# Designing a minibinder for a TlpA family protein disulfide reductase

Target, a TlpA family protein disulfide reductase from Gammaproteobacteria: MTRRRLPRSLALLALILLLSACGKDKPVSLASGDTLDWADLEGQWLAVNYWAEWCKPCYEEIPELNALDRDPAVTVLGVNYDSLEGDELNAVIRKMGINFPNLIHSPAPRFGWNHPVGLPATFLVNPAGEVVEARFGPQTRNELLTVIQASSEGWE

Starting binder: MYIKIDEAALKKIIEEHGEYILEYLKQQLESKKDGETIDLSVAYKDENGEERVYYFEIEVEKEEQ

All structures and effects on binding described here are computed predictions, not measurements.

## Step 1: glutamate in place of Tyr24, tryptophan in place of Asp39, alanine in place of Ser41

Q: How do these substitutions in the binder's second helix (24) and first strand (39, 41) fare?

A: They are computed to be strongly unfavorable, and the starting design remains the reference. No reliable complex emerges. Tyr24 had hydrogen-bonded to the backbone of target Leu119 and Gly137, and Ser41 to that of target Lys56, so too much anchoring may be lost at once.

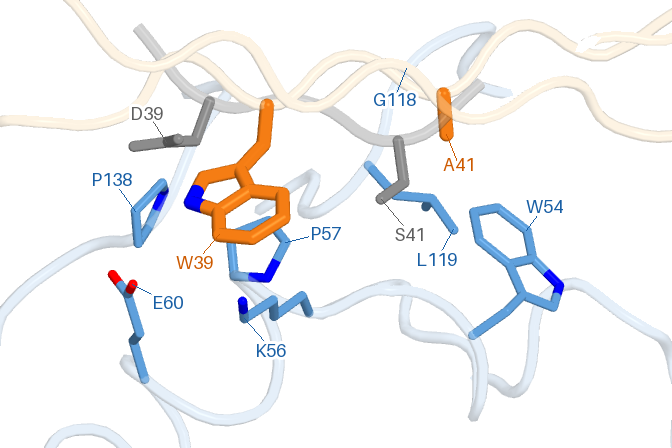
Binder substitutions to Trp39 and Ala41 near target Trp54, Pro57 and Glu60, with old side chains gray, new ones orange and target residues blue. Only one of the repeated predictions is pictured each time, with dashes for its possible hydrogen bonds; the discussion ignores those that don't recur across predictions.

## Step 2: glutamate in place of Tyr24, tyrosine in place of Ser31, tyrosine in place of Leu40

Q: What happens when Glu24 comes with tyrosines in the second helix and first strand?

A: The combination is computed to be favorable and becomes the reference. Glu24 hydrogen-bonds to the backbone of target Val117 and Gly118. Tyr31, unlike the serine, reaches target Arg135 and the Phe136 backbone. Where leucine only grazed the target, Tyr40 rests against Gly118 and Phe136 and bonds to the Gly118 backbone. The rings plausibly fill unused space, though no substitution earns individual credit.

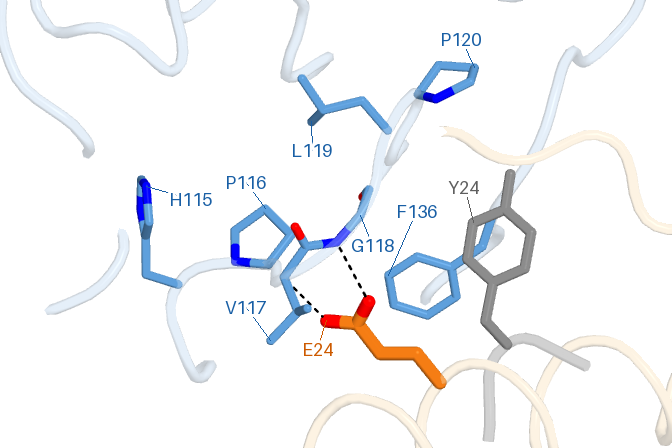
Glutamate in place of binder Tyr24, with target Val117, Gly118 and Phe136.

## Step 3: tryptophan in place of Asp39, alanine in place of Ser41

Q: How does this first-strand pair behave in the new reference?

A: Here it is computed to be favorable and is carried forward. Asp39 sat near the like-charged target Glu60; Trp39 hydrogen-bonds to it while still touching target Pro57 and Pro138, probably relieving repulsion. Ala41 keeps the backbone-to-backbone bond with target Leu119. This design differs from step 1 only by Tyr31 and Tyr40, so one or both make the difference.

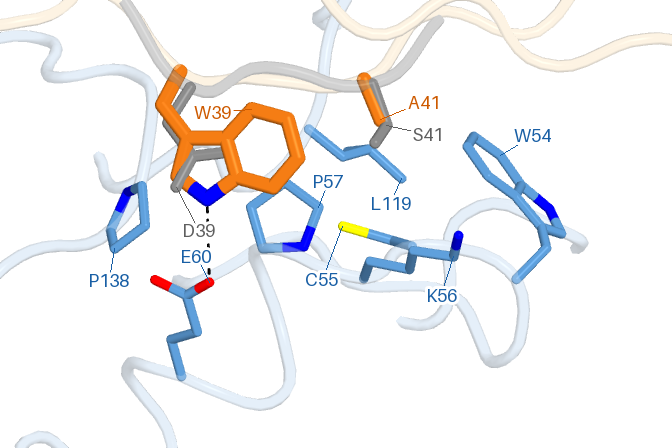
Binder substitutions to Trp39 and Ala41, with target Pro57, Glu60 and Leu119.

## Step 4: glutamate in place of Tyr20, isoleucine in place of Val53

Q: What follows from changing the second helix and second strand together?

A: The result is computed to be favorable, giving a new reference. Tyr20 lay against target Asn114, whereas Glu20 only brushes target Val117. Ile53 touches target Trp54 as valine did, perhaps covering the ring better. Binder Tyr40 also regains its bond to target Gly118, lost in step 3.

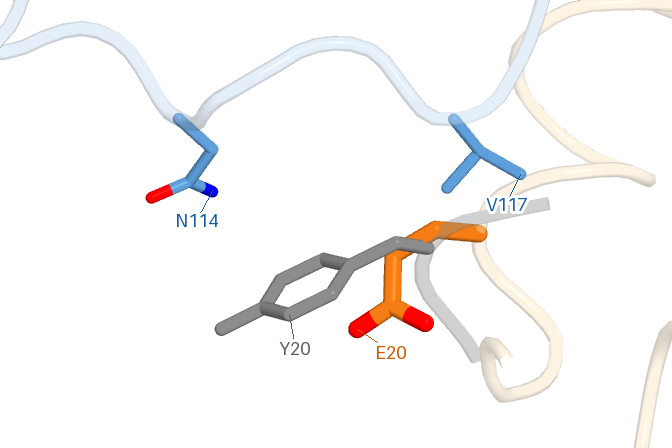
Glutamate in place of binder Tyr20, with target Asn114 and Val117.

## Step 5: leucine in place of Ile21, lysine in place of Glu51

Q: What do a second-helix isomer swap and a second-strand charge reversal do?

A: Together they are computed to be unfavorable and are dropped. Leu21 retains contact with target Val117, and Lys51, unlike the glutamate, touches target Trp54 and forms a salt bridge with target Asp82. These contacts do not explain the decline.

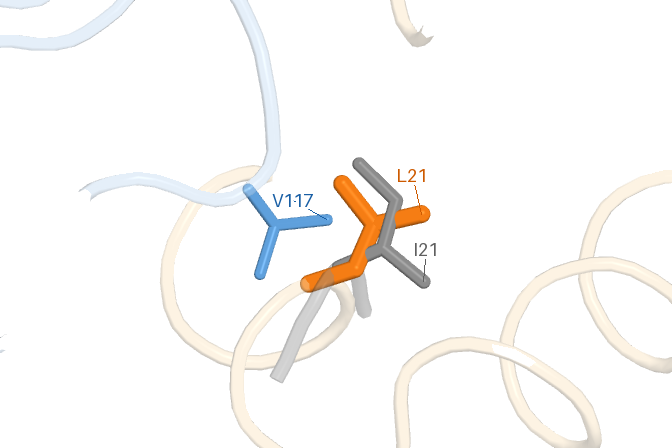
Leucine in place of binder Ile21, with target Val117.

## Step 6: phenylalanine in place of His17, valine in place of Ile53

Q: How does a new first-helix ring fare alongside the original residue 53?

A: This pair is computed to be strongly unfavorable, leaving the reference unchanged. No dependable pose is found. His17 had rested on target Val117 and Ile53 on target Trp54. Since earlier designs accommodated Val53, suspicion falls on the larger, nonpolar Phe17.

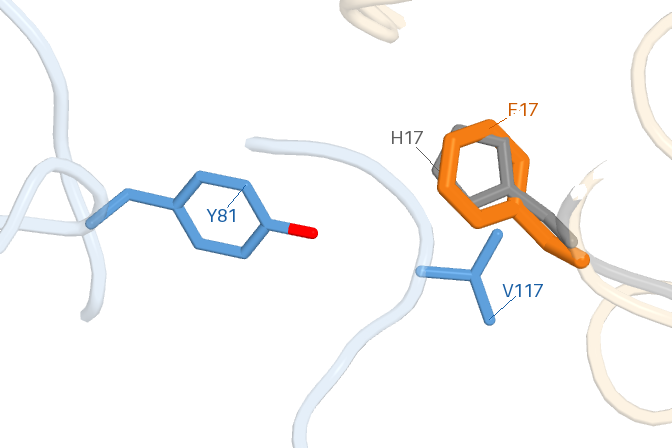
Phenylalanine in place of binder His17, with target Tyr81 and Val117.

## Step 7: leucine in place of Ile21, leucine in place of Ile53

Q: Can leucine stand in for both interface isoleucines?

A: The exchange is computed to be strongly unfavorable and is discarded. Leu21 hardly reaches target Val117, although Leu53 still meets target Trp54. Side-chain shape may matter, since hydrophobicity barely changes.

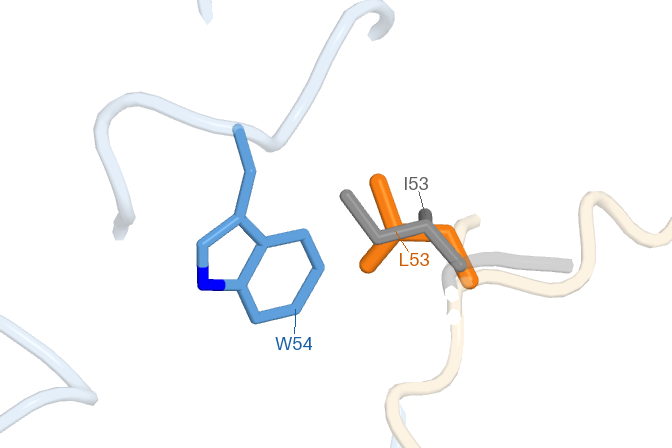
Leucine in place of binder Ile53, with target Trp54.

## Step 8: tyrosine in place of Glu20, alanine in place of Val42

Q: What comes of restoring the helix tyrosine while trimming the first strand?

A: The outcome is computed to be strongly unfavorable, so neither is kept. The binder has no convincing placement. Both old residues only skimmed target Val117, and Tyr20 was tolerated earlier, so Val42 may support the binder's own strand.

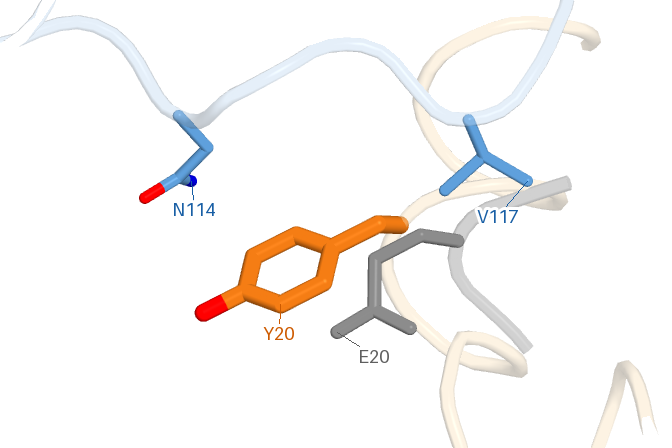
Tyrosine in place of binder Glu20, with target Asn114 and Val117.

## Step 9: aspartate in place of Ile21, valine in place of Ala41, methionine in place of Ala43

Q: What is the effect of a helix charge and bulkier first-strand residues?

A: The set is computed to be strongly unfavorable, and the reference stands. No reliable pose results. Aspartate removes a nonpolar partner for target Val117, while larger residues may crowd target Pro57 and Trp54, where the alanines sat.

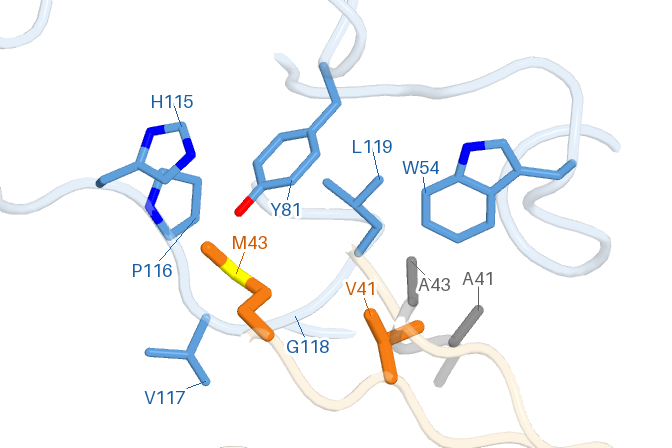
Binder substitutions to Val41 and Met43, with target Trp54, Tyr81 and Leu119.

## Step 10: aspartate in place of Glu20, isoleucine in place of Val42

Q: How do conservative changes at these marginal contacts fare?

A: They are computed to be strongly unfavorable and are not retained. Asp20 remains peripheral, and Ile42 makes fuller contact with target Val117. The contacts offer no explanation, though aspartate generally suits helices less than glutamate.

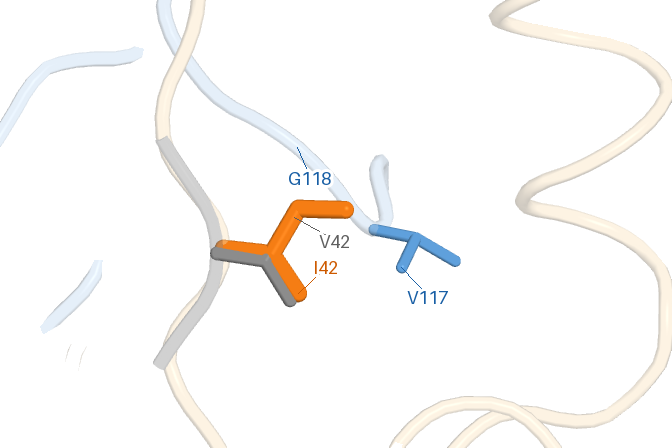
Isoleucine in place of binder Val42, with target Val117 and Gly118.

## Step 11: arginine in place of Lys32, glutamine in place of Ala41

Q: What do these polar substitutions in a binder loop and the first strand achieve?

A: Their effect is computed to be strongly unfavorable, and both are dropped. Arg32 gains bonds to the backbone of target Phe136 and Pro138, and Gln41 to that of target Lys56. However, binder Trp39 loses target Glu60 and Pro138, and binder Tyr55 loses its bond to target Trp54. Glutamine may displace these neighbors.

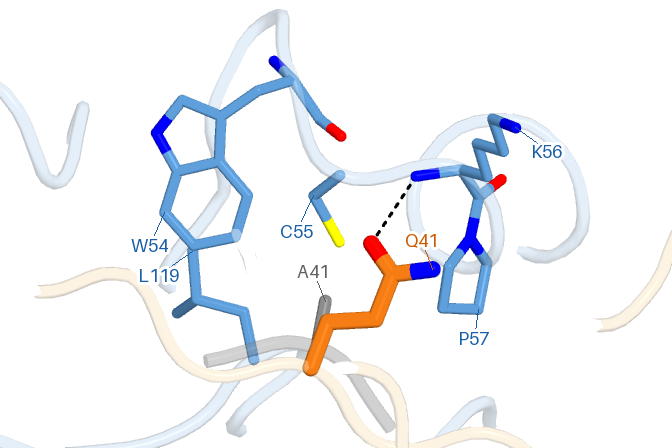
Glutamine in place of binder Ala41, with target Lys56, Pro57 and Leu119.

## Step 12: arginine in place of Tyr31, phenylalanine in place of Tyr55

Q: What happens when tyrosines in the second helix and second strand are replaced?

A: The change is computed to be roughly neutral, so the reference stays. Arg31 trades the bond to target Phe136 for a salt bridge with target Glu133, but lies near the like-charged target Arg135. Phe55 still covers target Lys56 and Pro57 without bonding to Trp54. Gains and losses may cancel.

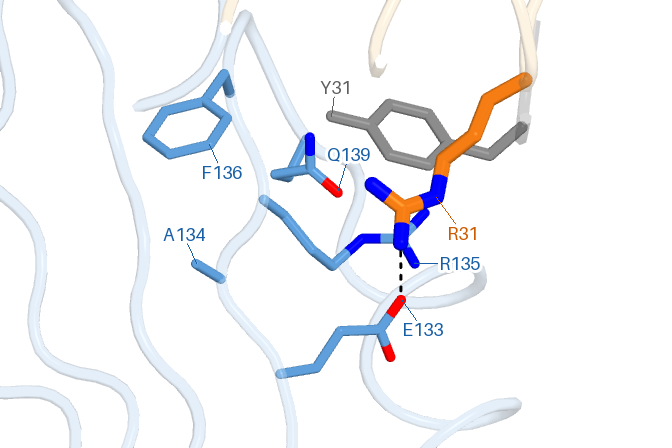
Arginine in place of binder Tyr31, with target Glu133, Arg135 and Phe136.

## Step 13: aspartate in place of Trp39, aspartate in place of Tyr55

Q: How do acids fare at these aromatic strand positions?

A: They are computed to be strongly unfavorable and are set aside. Neither covers target Pro57 as the rings did, Asp39 again approaches target Glu60, and Asp55 scarcely touches target Lys56. Lost packing and repulsion probably both contribute.

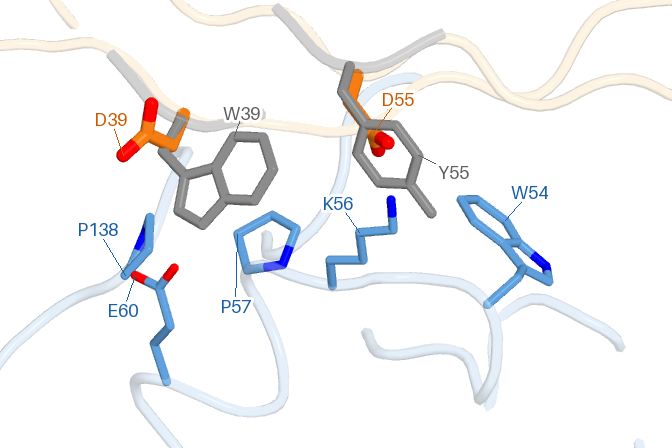
Aspartate in place of binder Trp39 and Tyr55, with target Lys56, Pro57 and Glu60.

## Step 14: arginine in place of Glu24, arginine in place of Tyr31

Q: What does positive charge along the second helix do?

A: This variant is computed to be strongly unfavorable and is not adopted. It yields no trustworthy complex. Arg31 was tolerated in step 12, which points toward Arg24, unable to accept backbone hydrogen bonds from target Val117 and Gly118 as glutamate can.

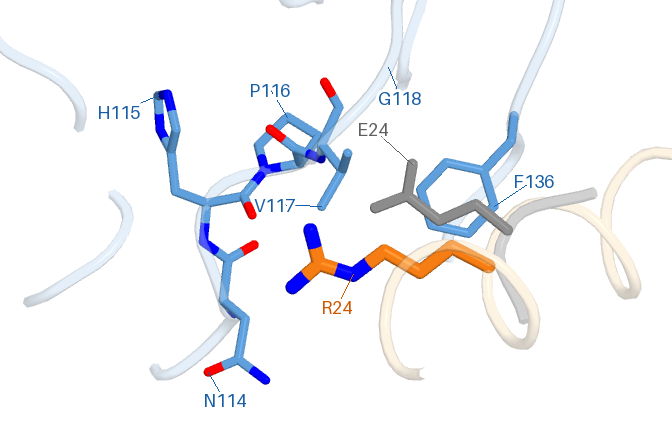
Arginine in place of binder Glu24, laid onto the reference's pose, with target Val117, Gly118 and Phe136.

## Step 15: phenylalanine in place of Gln28, isoleucine in place of Val42, isoleucine in place of Tyr55

Q: How does the binder respond to nonpolar substitutions across its second helix and both strands?

A: The trio is computed to be strongly unfavorable, and the reference holds. No credible pose appears. Phe28 might crowd target Phe136, which glutamine touched, and Ile55 removes a ring from target Pro57, but the causes cannot be separated.

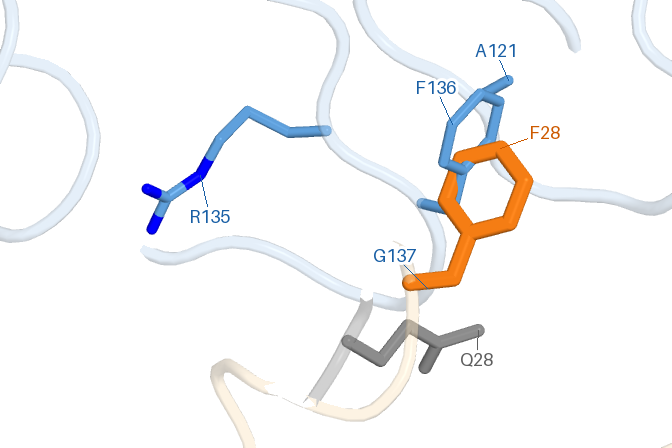
Phenylalanine in place of binder Gln28, laid onto the reference's pose, with target Arg135, Phe136 and Gly137.

## Step 16: glutamine in place of Glu24, proline in place of Tyr55

Q: What results from an amide in the helix and a proline in the second strand?

A: Both are dropped, as the pair is computed to be strongly unfavorable. The binder's placement becomes uncertain. Glutamine may bond less well to the target's Val117–Gly118 backbone, while proline removes the ring against target Pro57 and could distort the strand.

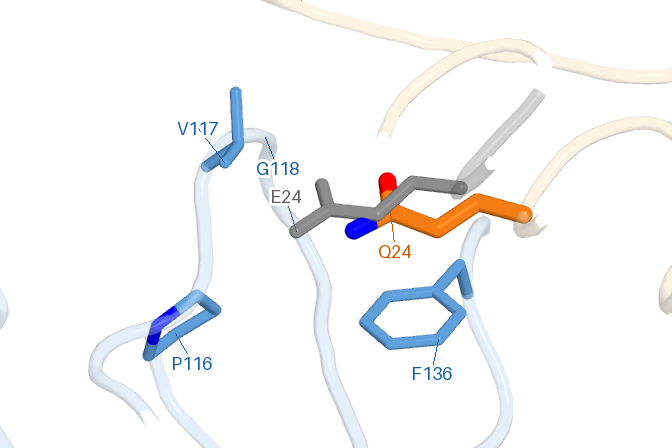
Glutamine in place of binder Glu24, with target Val117, Gly118 and Phe136.

## Step 17: leucine in place of Tyr31, methionine in place of Tyr55

Q: Can nonaromatic hydrophobic residues serve at these positions?

A: The swap is computed to be unfavorable and is not kept. Leu31 only grazes target Arg135 and loses the bond to target Phe136. Met55 preserves packing on target Lys56 and Pro57 but not the bond to Trp54. Unlike step 12, no salt bridge offers possible compensation.

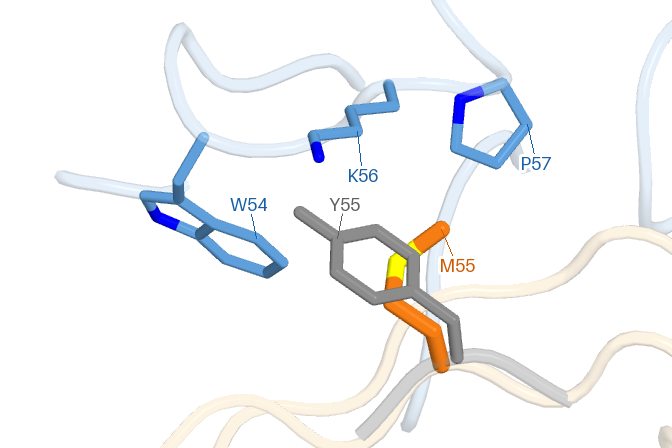
Methionine in place of binder Tyr55, with target Trp54, Lys56 and Pro57.

## Step 18: leucine in place of Ile21, serine in place of Val42

Q: How does Leu21 fare with a small polar residue in the first strand?

A: The pairing is computed to be unfavorable, so the reference remains. Leu21 still touches target Val117, and Ser42 adds a bond to its backbone, leaving the decline unexplained by contacts. Every Leu21 variant has fallen behind, though always with another substitution present.

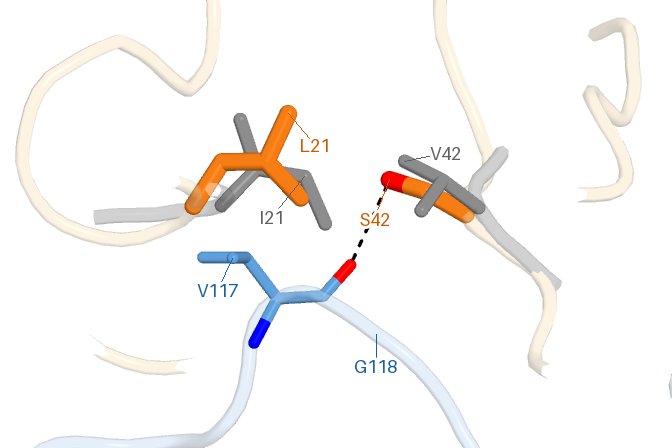
Binder substitutions to Leu21 and Ser42, with target Val117 and Gly118.

## Step 19: aspartate in place of Glu20, threonine in place of Glu24, glutamate in place of Gln27

Q: What does reshaping the second helix's polar face do?

A: It is computed to be strongly unfavorable and is discarded. Thr24 touches target Phe136 but loses the bonds to target Val117 and Gly118, probably being too short. Glu27 largely loses glutamine's contact with Phe136, and Asp20 stays marginal.

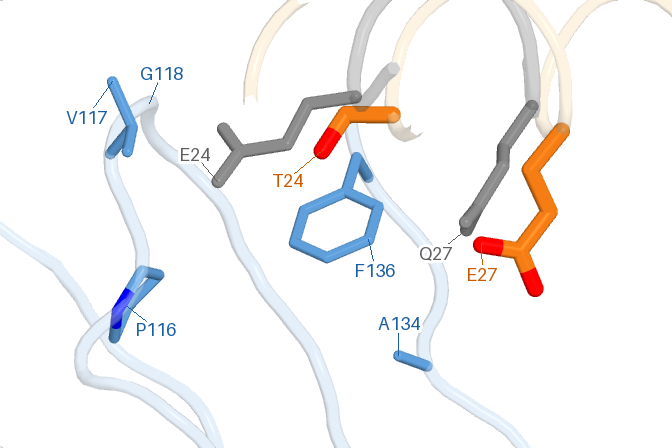
Binder substitutions to Thr24 and Glu27, with target Val117, Gly118 and Phe136.

## The resulting design

The reference from step 4 is the best overall, computed to be far more favorable than the start, with a confidently predicted interface. It carries Glu20, Glu24, Tyr31, Trp39, Tyr40, Ala41 and Ile53.

Final binder: MYIKIDEAALKKIIEEHGEEILEELKQQLEYKKDGETIWYAVAYKDENGEERIYYFEIEVEKEEQ

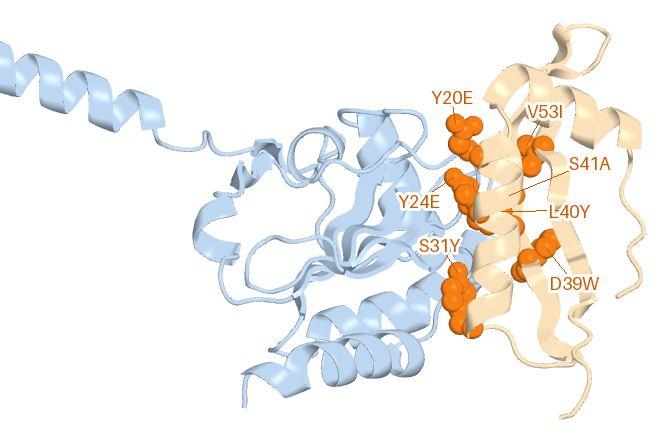
The final complex, with the target pale blue, the binder pale orange and side chains that differ from the start as orange spheres.

## What this target wants from a binder

The predictions favor a binder that engages exposed target backbone from Val117 to Leu119, using glutamate at 24, tyrosine at 40 and the main chain of a small residue at 41. Around these, binder His17 and Ile21 cover target Val117, while Gln27, Gln28 and Tyr31 meet target Phe136. Large rings at 39 and 55 suit target Pro57, and binder Ala43 and Ile53 suit target Trp54.

The predictions discourage acids at 39 and 55, extra bulk at 41, and replacing Glu24, Ile21 or Val42, although all this evidence comes from combined substitutions. They also show that a new hydrogen bond or salt bridge need not improve a design.